Minibinder swaps against a Hyphomicrobiales lysozyme

The target is lysozyme from Hyphomicrobiales: MASKRAKAALASGLGLVALTATYLTAPWEGMENQAYYDKLGKVWTVCLGETKGVQKGDYYTDKQCREKLITRLENDFRQPLRKCIRTFDQAPIGVQASMLDLSYNIGTGAACKSTAARRMSDRQWRAACNAMTAFNRAGGKVVEGLKKRRELGDAQRIGELELCLAGL

The starting minibinder is: MRLSPRQSRRLRRFLRRAAKYYAKKNRSFAYQFSRAADAIEAARKGRSFDGLSPESLTPDALRRRADRQFRGSGLLRRVFRRRLRRAL

This is the structural model for those sequences.
Amino acid sequence: MASKRAKAALASGLGLVALTATYLTAPWEGMENQAYYDKLGKVWTVCLGETKGVQKGDYYTDKQCREKLITRLENDFRQPLRKCIRTFDQAPIGVQASMLDLSYNIGTGAACKSTAARRMSDRQWRAACNAMTAFNRAGGKVVEGLKKRRELGDAQRIGELELCLAGL
Amino acid sequence: MRLSPRQSRRLRRFLRRAAKYYAKKNRSFAYQFSRAADAIEAARKGRSFDGLSPESLTPDALRRRADRQFRGSGLLRRVFRRRLRRAL
């Protein structure tokens, strides 16, 4: 059964990367508009982990953070996914968006080796959507927040499976 | 050249602390550090998991895994490499 909010998102007219940033990545990751010092990386950081050109005192609006996320999703996630999943661009846009958000969360290395990636390479879109939900464990236990992000989301945020299935 | 049991424990501990640090700052970073710690734990127990195997539990293999897994995040890769150095 297709989600009304997910269908509305797919009908928004947004291209893949903007769709993913708007309805999946930014909502689930959150954003930090005020530059902060990352003590582990020893660099100034802003938005969703951006460090290039970031200085103490910098402030980035929601729009600026979103633009940075879109650029990063395109260059560092979508492009590698297209190389390891040759059929990527053939998938319905919801399938592409879900895989793109998954790869942002787990890394492109894990995404490219996944059962979901193999299903996409075989053009088995629904099977790919379902396979993406496997990535919900840390320390051997299911983490509720990961399960929600992978699947049907919550009251405020669309889940990856929810969006993935909506355009099938 | 495999990490000793002590080095592996130290690295896992550093990675889990990093995951806690990022838990409310960058949820994907937190998750990826947790997965890396899980992968090292599995490899010590003789199991392959998340691109790491018992045979490849070496500093060089861990660096190559970081380059693959953390593509798109220089910060994440930098933090991982610092933690690895501290564990050795």
């Amino acid at each position: 059964m297709a989600s009304k909010r997910a269908k509305a998102a797919l009908a928004s007219g947004l291209g893949l990367v903007a769709l993913t940033a708007t309805y999946l990545t930014a909502p689930w990751e959150g954003m930090e508009n005020q530059a902060y010092y990352d003590k582990l990386g020893k660099v100034w950081t802003v938005c969703l982990g951006e460090t290039k050109g970031v200085q103490k005192g910098d402030y980035y609006t929601d729009k600026q953070c979103r633009e940075k996320l879109i650029t990063r999703l395109e260059n560092d996630f979508r492009q590698p996914l297209r190389k390891c999943i040759r059929t990527f661009d053939q998938a319905p846009i919801g399938v592409q968006a879900s895989m793109l958000d998954l790869s942002y969360n787990i890394g492109t290395g894990a995404a490219c080796k996944s059962t979901a990636a193999r299903r996409m390479s075989d053009r088995q879109w629904r099977a790919a959507c379902n396979a993406m939900t496997a990535f919900n464990r840390a320390g051997g236990k299911v983490v509720e927040g990961l399960k929600k992000r992978r699947e049907l989301g919550d009251a405020q945020r669309i889940g990856e499976l929810e969006l993935c299935l909506a355009g099938l | 050249m495999r990490l000793s049991p002590r080095q592996s424990r130290r690295l896992r501990r550093f990675l889990r602390r990093a995951a806690k640090y990022y838990a409310k700052k960058n949820r994907s970073f937190a998750y990826q550090f947790s997965r890396a710690a899980d992968a090292i734990e599995a490899a010590r127990k003789g199991r392959s998991f998340d691109g790491l195997s018992p045979e490849s539990l070496t500093p060089d293999a861990l660096r190559r895994r970081a380059d693959r897994q953390f593509r798109g995040s220089g910060l994440l890769r930098r933090v991982f490499r610092r933690r690895l150095r501290r564990a050795l």

All structures and effects on binding here are a computer model's presumably reasonable guesses, not measurements.

The first mutant combines Y22H and R35W. Binder Y22 hydrogen-bonds to target D38 and lies against it and L40, while binder R35 rests on target F135. Binding-wise, the variant is predicted to be severely impaired, so the starting design remains the parent sequence, the best so far. H22 keeps the hydrogen bond but no longer packs against D38, and W35 still meets F135. Elsewhere, binder Y31 loses its bond to the target R137 backbone. Either ring may fit poorly.

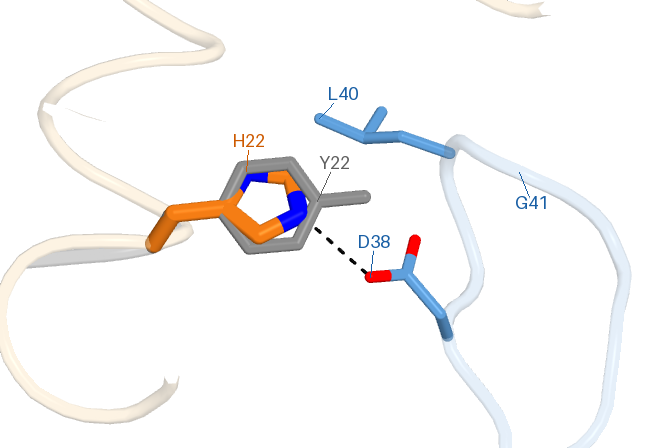
Y22H near target D38, L40 and G41, with the old side chain gray, the new one orange and target residues blue. The close-ups each come from a single predicted structure, whose polar contacts are dashed; the text follows the consensus of the predictions, so the two can differ.

K25R and N26Q change a binder loop, where K25 grazes target Y36 and N26 hydrogen-bonds to the target L48 backbone. Carrying both, the binder is predicted to bind better, and it becomes the parent sequence. R25 forms a salt bridge with target E32 and lies against Y36, while Q26 now hydrogen-bonds to Y36. The longer side chains probably reach this patch more easily, though neither swap can be credited alone.

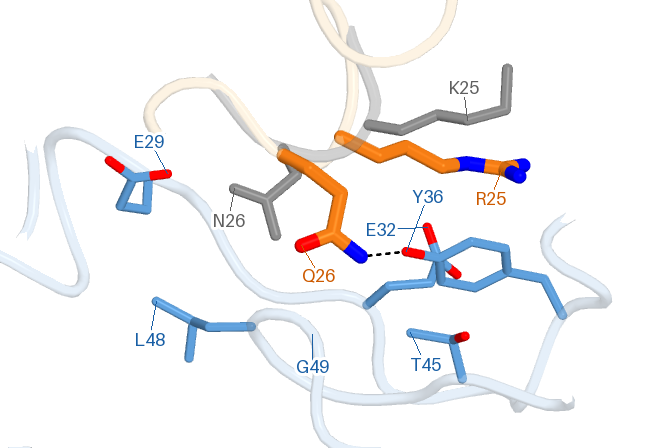
K25R and N26Q beside target E32, Y36 and L48.

R27P comes paired with R65Y. Binder R27, at the start of helix 2, bonds to target W28 and E29 but sits near the positive target R157; binder R65 has no lasting contact. This mutant is expected to outperform the parent sequence and replaces it. P27 nestles against E29, and Y65 stays off the target. Proline suits a helix's first turn and removes a charge repulsion, a plausible explanation, although Y65 could help indirectly.

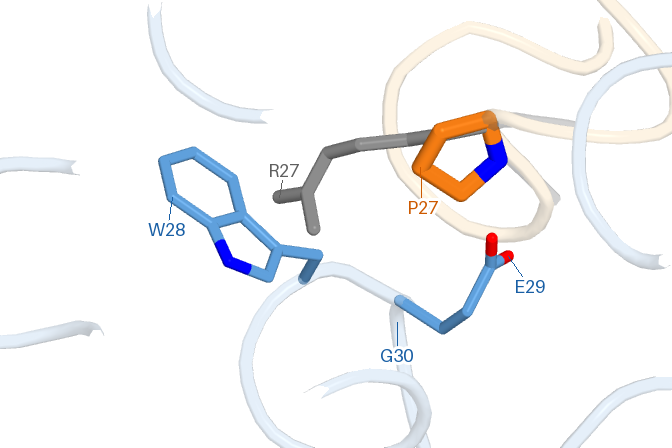
R27P beside target W28, E29 and G30.

L76V and V79I fall in binder helix 4, where L76 is clear of the target and V79 touches target L40. In the modelled complex, the variant binds about as favorably as the parent sequence, which is kept. V76 remains out of contact, and I79 reaches target G41 as well as L40. The extra methylene seems tolerated, with no evident gain.

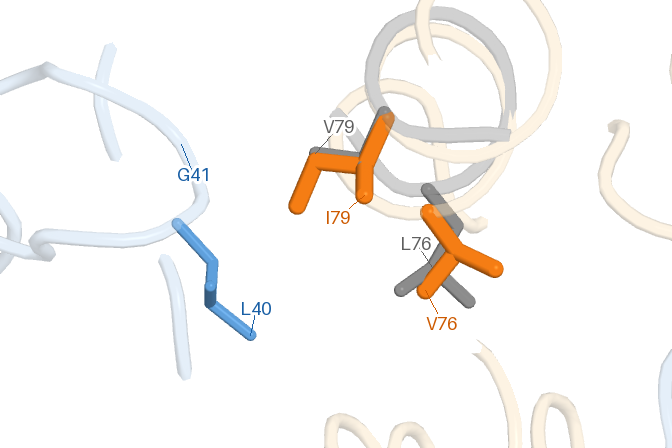
L76V and V79I with target L40 and G41.

Y22F and L75F replace the binder tyrosine bonded to target D38 and the leucine resting on target G41. Predicted binding after these swaps is far worse than that of the parent sequence, and both are dropped. Lacking a hydroxyl, F22 retains only L40, while F75 spreads over target D38, G41 and V43. Binder R25 also loses its salt bridge. The missing hydroxyl may matter, or the bulkier F75 may displace the binder.

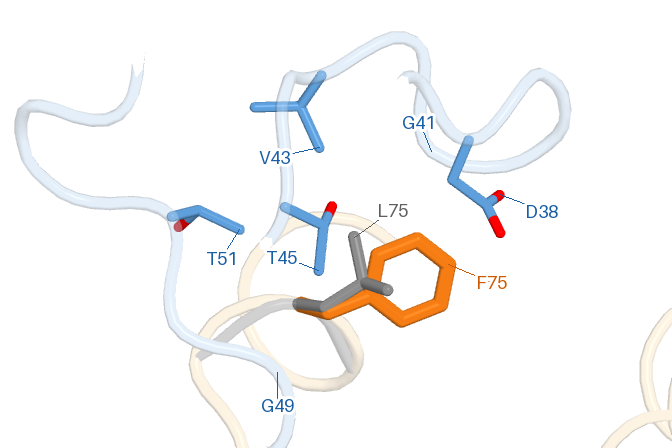
L75F near target D38, G41 and V43, with the old binder laid onto the new pose.

P27S and D38E alter binder helix 2, where P27 meets target E29 and the binder's own D38 hydrogen-bonds to the target G139 backbone. Binding is predicted to be impaired, and the parent sequence stands. S27 only brushes E29, and E38 loses the bond to G139. Serine lacks proline's rigid ring and glutamate may be too long, so either could be responsible.

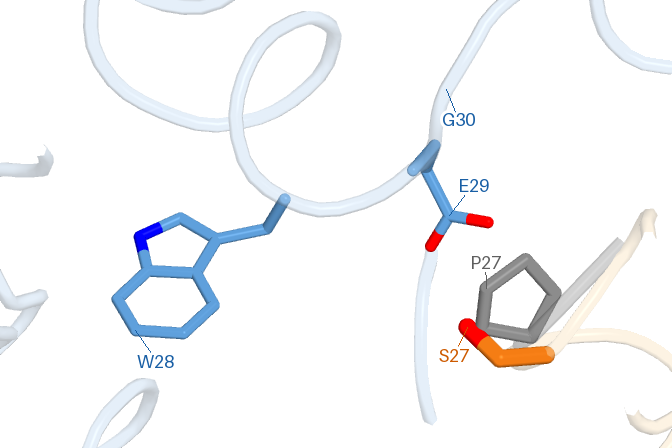
P27S beside target W28, E29 and G30.

S28G is combined with S34E. Binder S28 hydrogen-bonds to target E29 and N105 and tucks against Y104, whereas binder S34 just skims target A138 and G139. With these swaps, the binder is expected to bind much worse than the parent sequence, so neither is kept. G28 gives up the serine's bonds, and E34 settles against A138. Losing a well-connected hydroxyl and loosening the helix with glycine are likely causes.

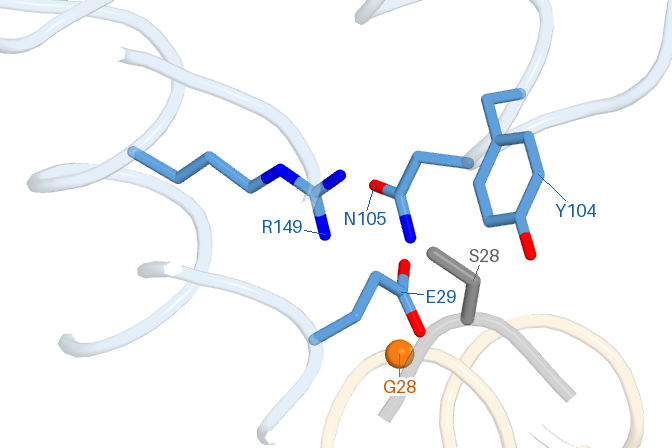
S28G among target E29, Y104, N105 and R149.

R35F and R68Q remove binder arginines: R35 lies across target I106 and F135, and R68 touches target G109 near the positive K113. The mutant is predicted to underperform the parent sequence and is set aside. F35 keeps F135 but trades I106 for A110, Q68 hardly reaches the target, and binder Y31 loses its hold on target R137. Any relief from charge repulsion seems outweighed by lost contacts.

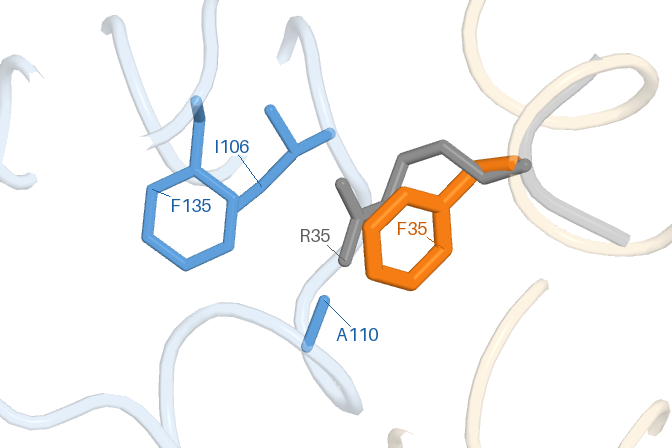
R35F with target I106, A110 and F135.

A18R and Y21E lie in binder helix 1. A18 grazes target L40, while Y21 covers target K39 and L40 and hydrogen-bonds to the K39 backbone. In the computed complex, this variant binds less favorably, leaving the parent sequence unchanged. R18 gains contact with L40, but E21 keeps almost nothing of the tyrosine's grip. This patch probably prefers a broad ring to a negative charge, despite the lysine.

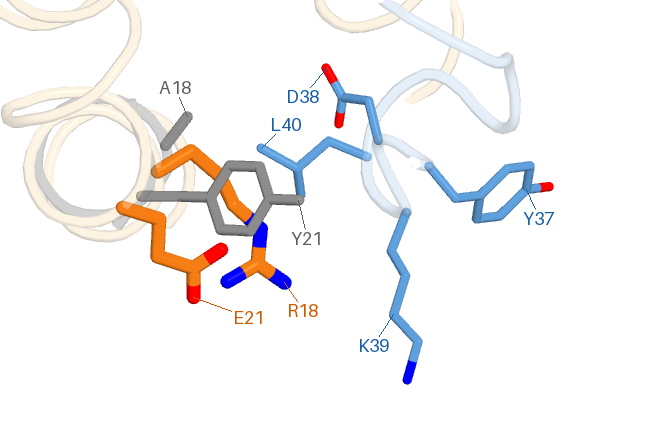
A18R and Y21E beside target K39 and L40.

L52I and G72P change binder loops. L52 makes no persistent contact, and the G72 backbone hydrogen-bonds to target R72. Predicted binding afterwards is on par with that of the parent sequence, which stays. I52 is also away from the target, and P72 exchanges the bond for contact with target D76. The gain and loss may roughly cancel.

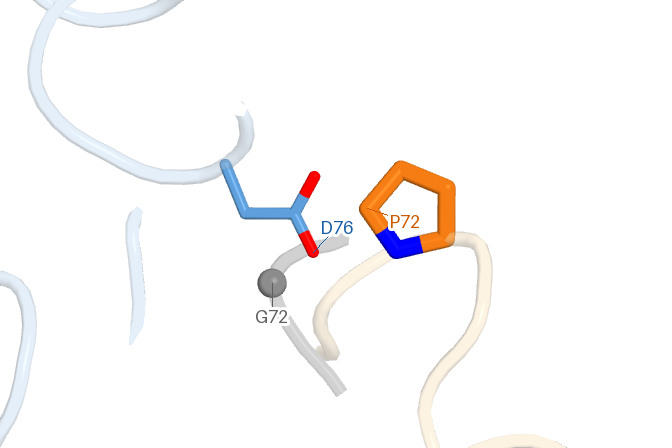
G72P beside target D76, with the old binder laid onto the new pose.

Y22H returns, now with Q26W, replacing binder residues that hydrogen-bond to target D38 and Y36, respectively. The model predicts impaired binding, and the pair is discarded. H22 again keeps its bond without packing against D38. W26 loses the Y36 bond but covers target G30, E32, T45 and C47 through G49. That broad contact does not rescue the mutant, perhaps because histidine is an inadequate substitute for Y22.

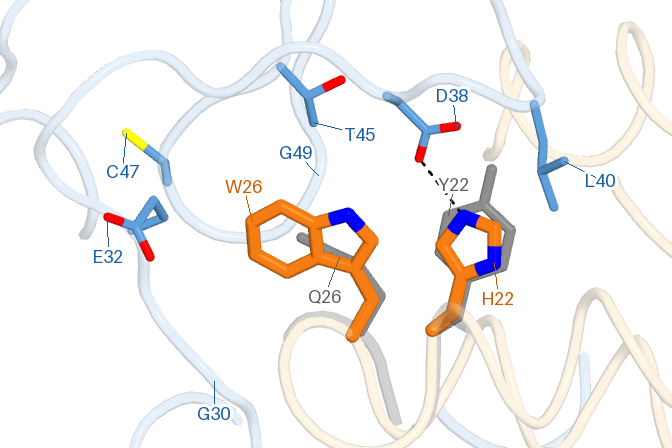
Y22H and Q26W with target E32, D38, L40, T45 and C47.

S28H and Q32F affect neighboring turns of binder helix 2. S28 bonds to target E29 and N105, and Q32 bonds to the target Y104 and N105 backbone while touching I106. Carrying these, the binder is predicted to bind far worse than the parent sequence, which is retained. H28 still bonds to E29 but not N105, and F32 makes no lasting contact. Rings seem ill suited to this close polar fit.

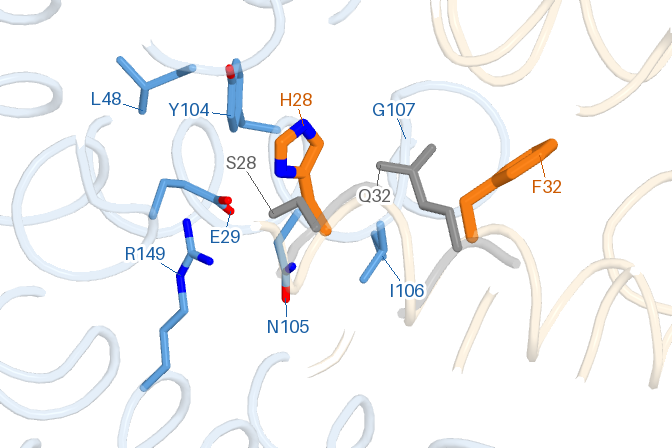
S28H and Q32F near target E29, Y104, N105 and I106.

F29W and Q32V replace binder F29, which skims target G49 and R72, and the same backbone-binding glutamine. This mutant is expected to underperform the parent sequence and is not carried forward. W29 leans on G49, while V32 keeps only I106. Like phenylalanine, valine cannot hydrogen-bond through its side chain, which suggests that position 32 needs a polar tip.

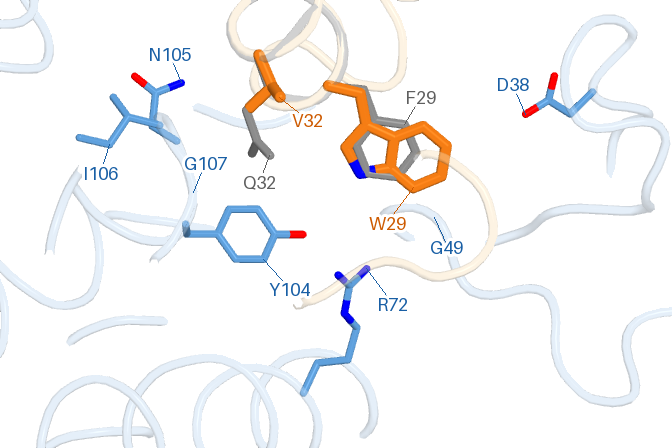
F29W and Q32V near target G49, Y104, N105 and I106.

R35D comes with R82H. Binder R35 spans target I106 and F135, and binder R82 hydrogen-bonds to the target L40 backbone, close to the positive K42. The modelled variant binds less favorably, so the parent sequence holds. Neither D35 nor H82 stays in contact, and both are probably too short. As in the other position 35 mutants, binder Y31 loses its bond to target R137, hinting that R35 helps seat helix 2.

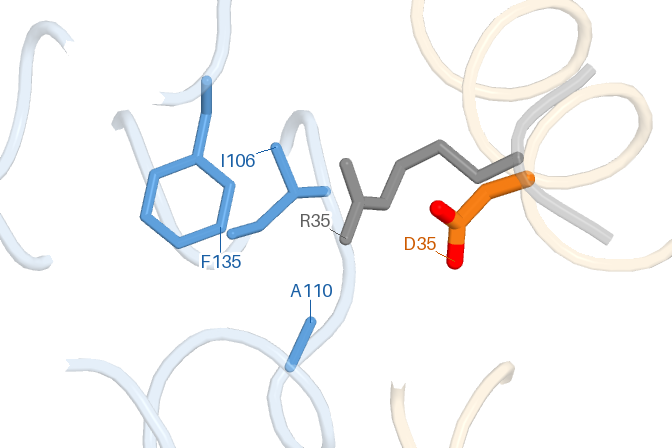
R35D with target I106, A110 and F135.

R25E and Q26S revisit the binder loop, where R25 pairs with target E32 and Q26 bonds to target Y36. Binding after these swaps is predicted to be much worse than that of the parent sequence, and both are rejected. E25 merely brushes target G30, and S26 falls out of contact. Glutamate is probably repelled by E32, and serine appears too short for Y36.

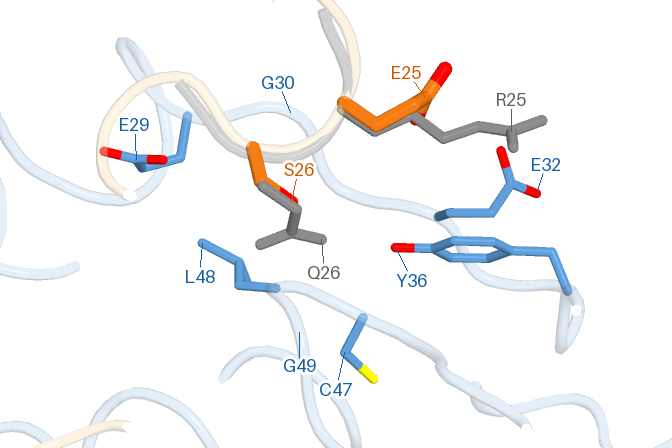
R25E and Q26S near target G30, E32 and Y36.

Y31F is paired with V79Y. Binder Y31 lies among target I106, R137 and L146 and bonds to the R137 backbone, while binder V79 touches target L40. Binding-wise, the variant is predicted to be impaired, and the parent sequence is unchanged. F31 keeps I106 and L146 and adds N105 but loses R137; Y79 still meets only L40. The lost hydroxyl is a likely cost, though the bulk of Y79 may contribute.

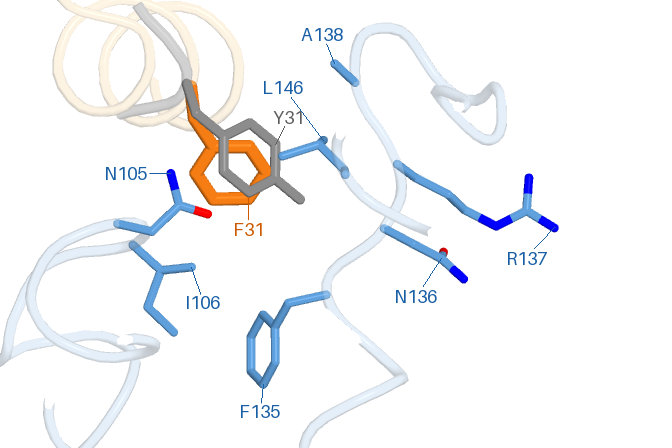
Y31F among target N105, I106, R137 and L146.

The best design overall carries K25R, N26Q, R27P and R65Y. It has a confidently modelled interface and is predicted to bind far better than the start.

Its sequence is: MRLSPRQSRRLRRFLRRAAKYYAKRQPSFAYQFSRAADAIEAARKGRSFDGLSPESLTPDALRRYADRQFRGSGLLRRVFRRRLRRAL

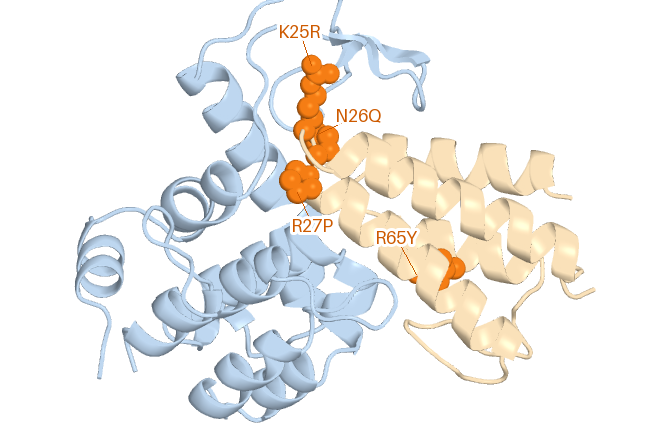
The final complex, with the target pale blue, the binder pale orange and side chains that differ from the start as orange spheres.

Because swaps come in pairs, single-position preferences are inferences. The predictions favor binder tyrosines at 21 and 22 against target D38 through L40, with aliphatic side chains at 75 and 79 alongside. The binder loop does best with a long positive R25 for target E32 and a polar Q26 for Y36, followed by a rigid, uncharged P27. In helix 2, the target appears to want a small hydroxyl at 28 for E29 and N105, tyrosine at 31 for I106, L146 and the R137 backbone, glutamine at 32 for the Y104 and N105 backbone, and arginine's long arm at 35 across I106 and F135.

The predictions disfavor acids at binder positions 21, 25 and 35, glycine or histidine at 28, nonpolar side chains at 32, and removing tyrosine hydroxyls. Shortening R68 or R82 shows no benefit in the pairs tried, despite nearby target lysines. Above all, avoid trading a well-placed side-chain hydrogen bond for added bulk.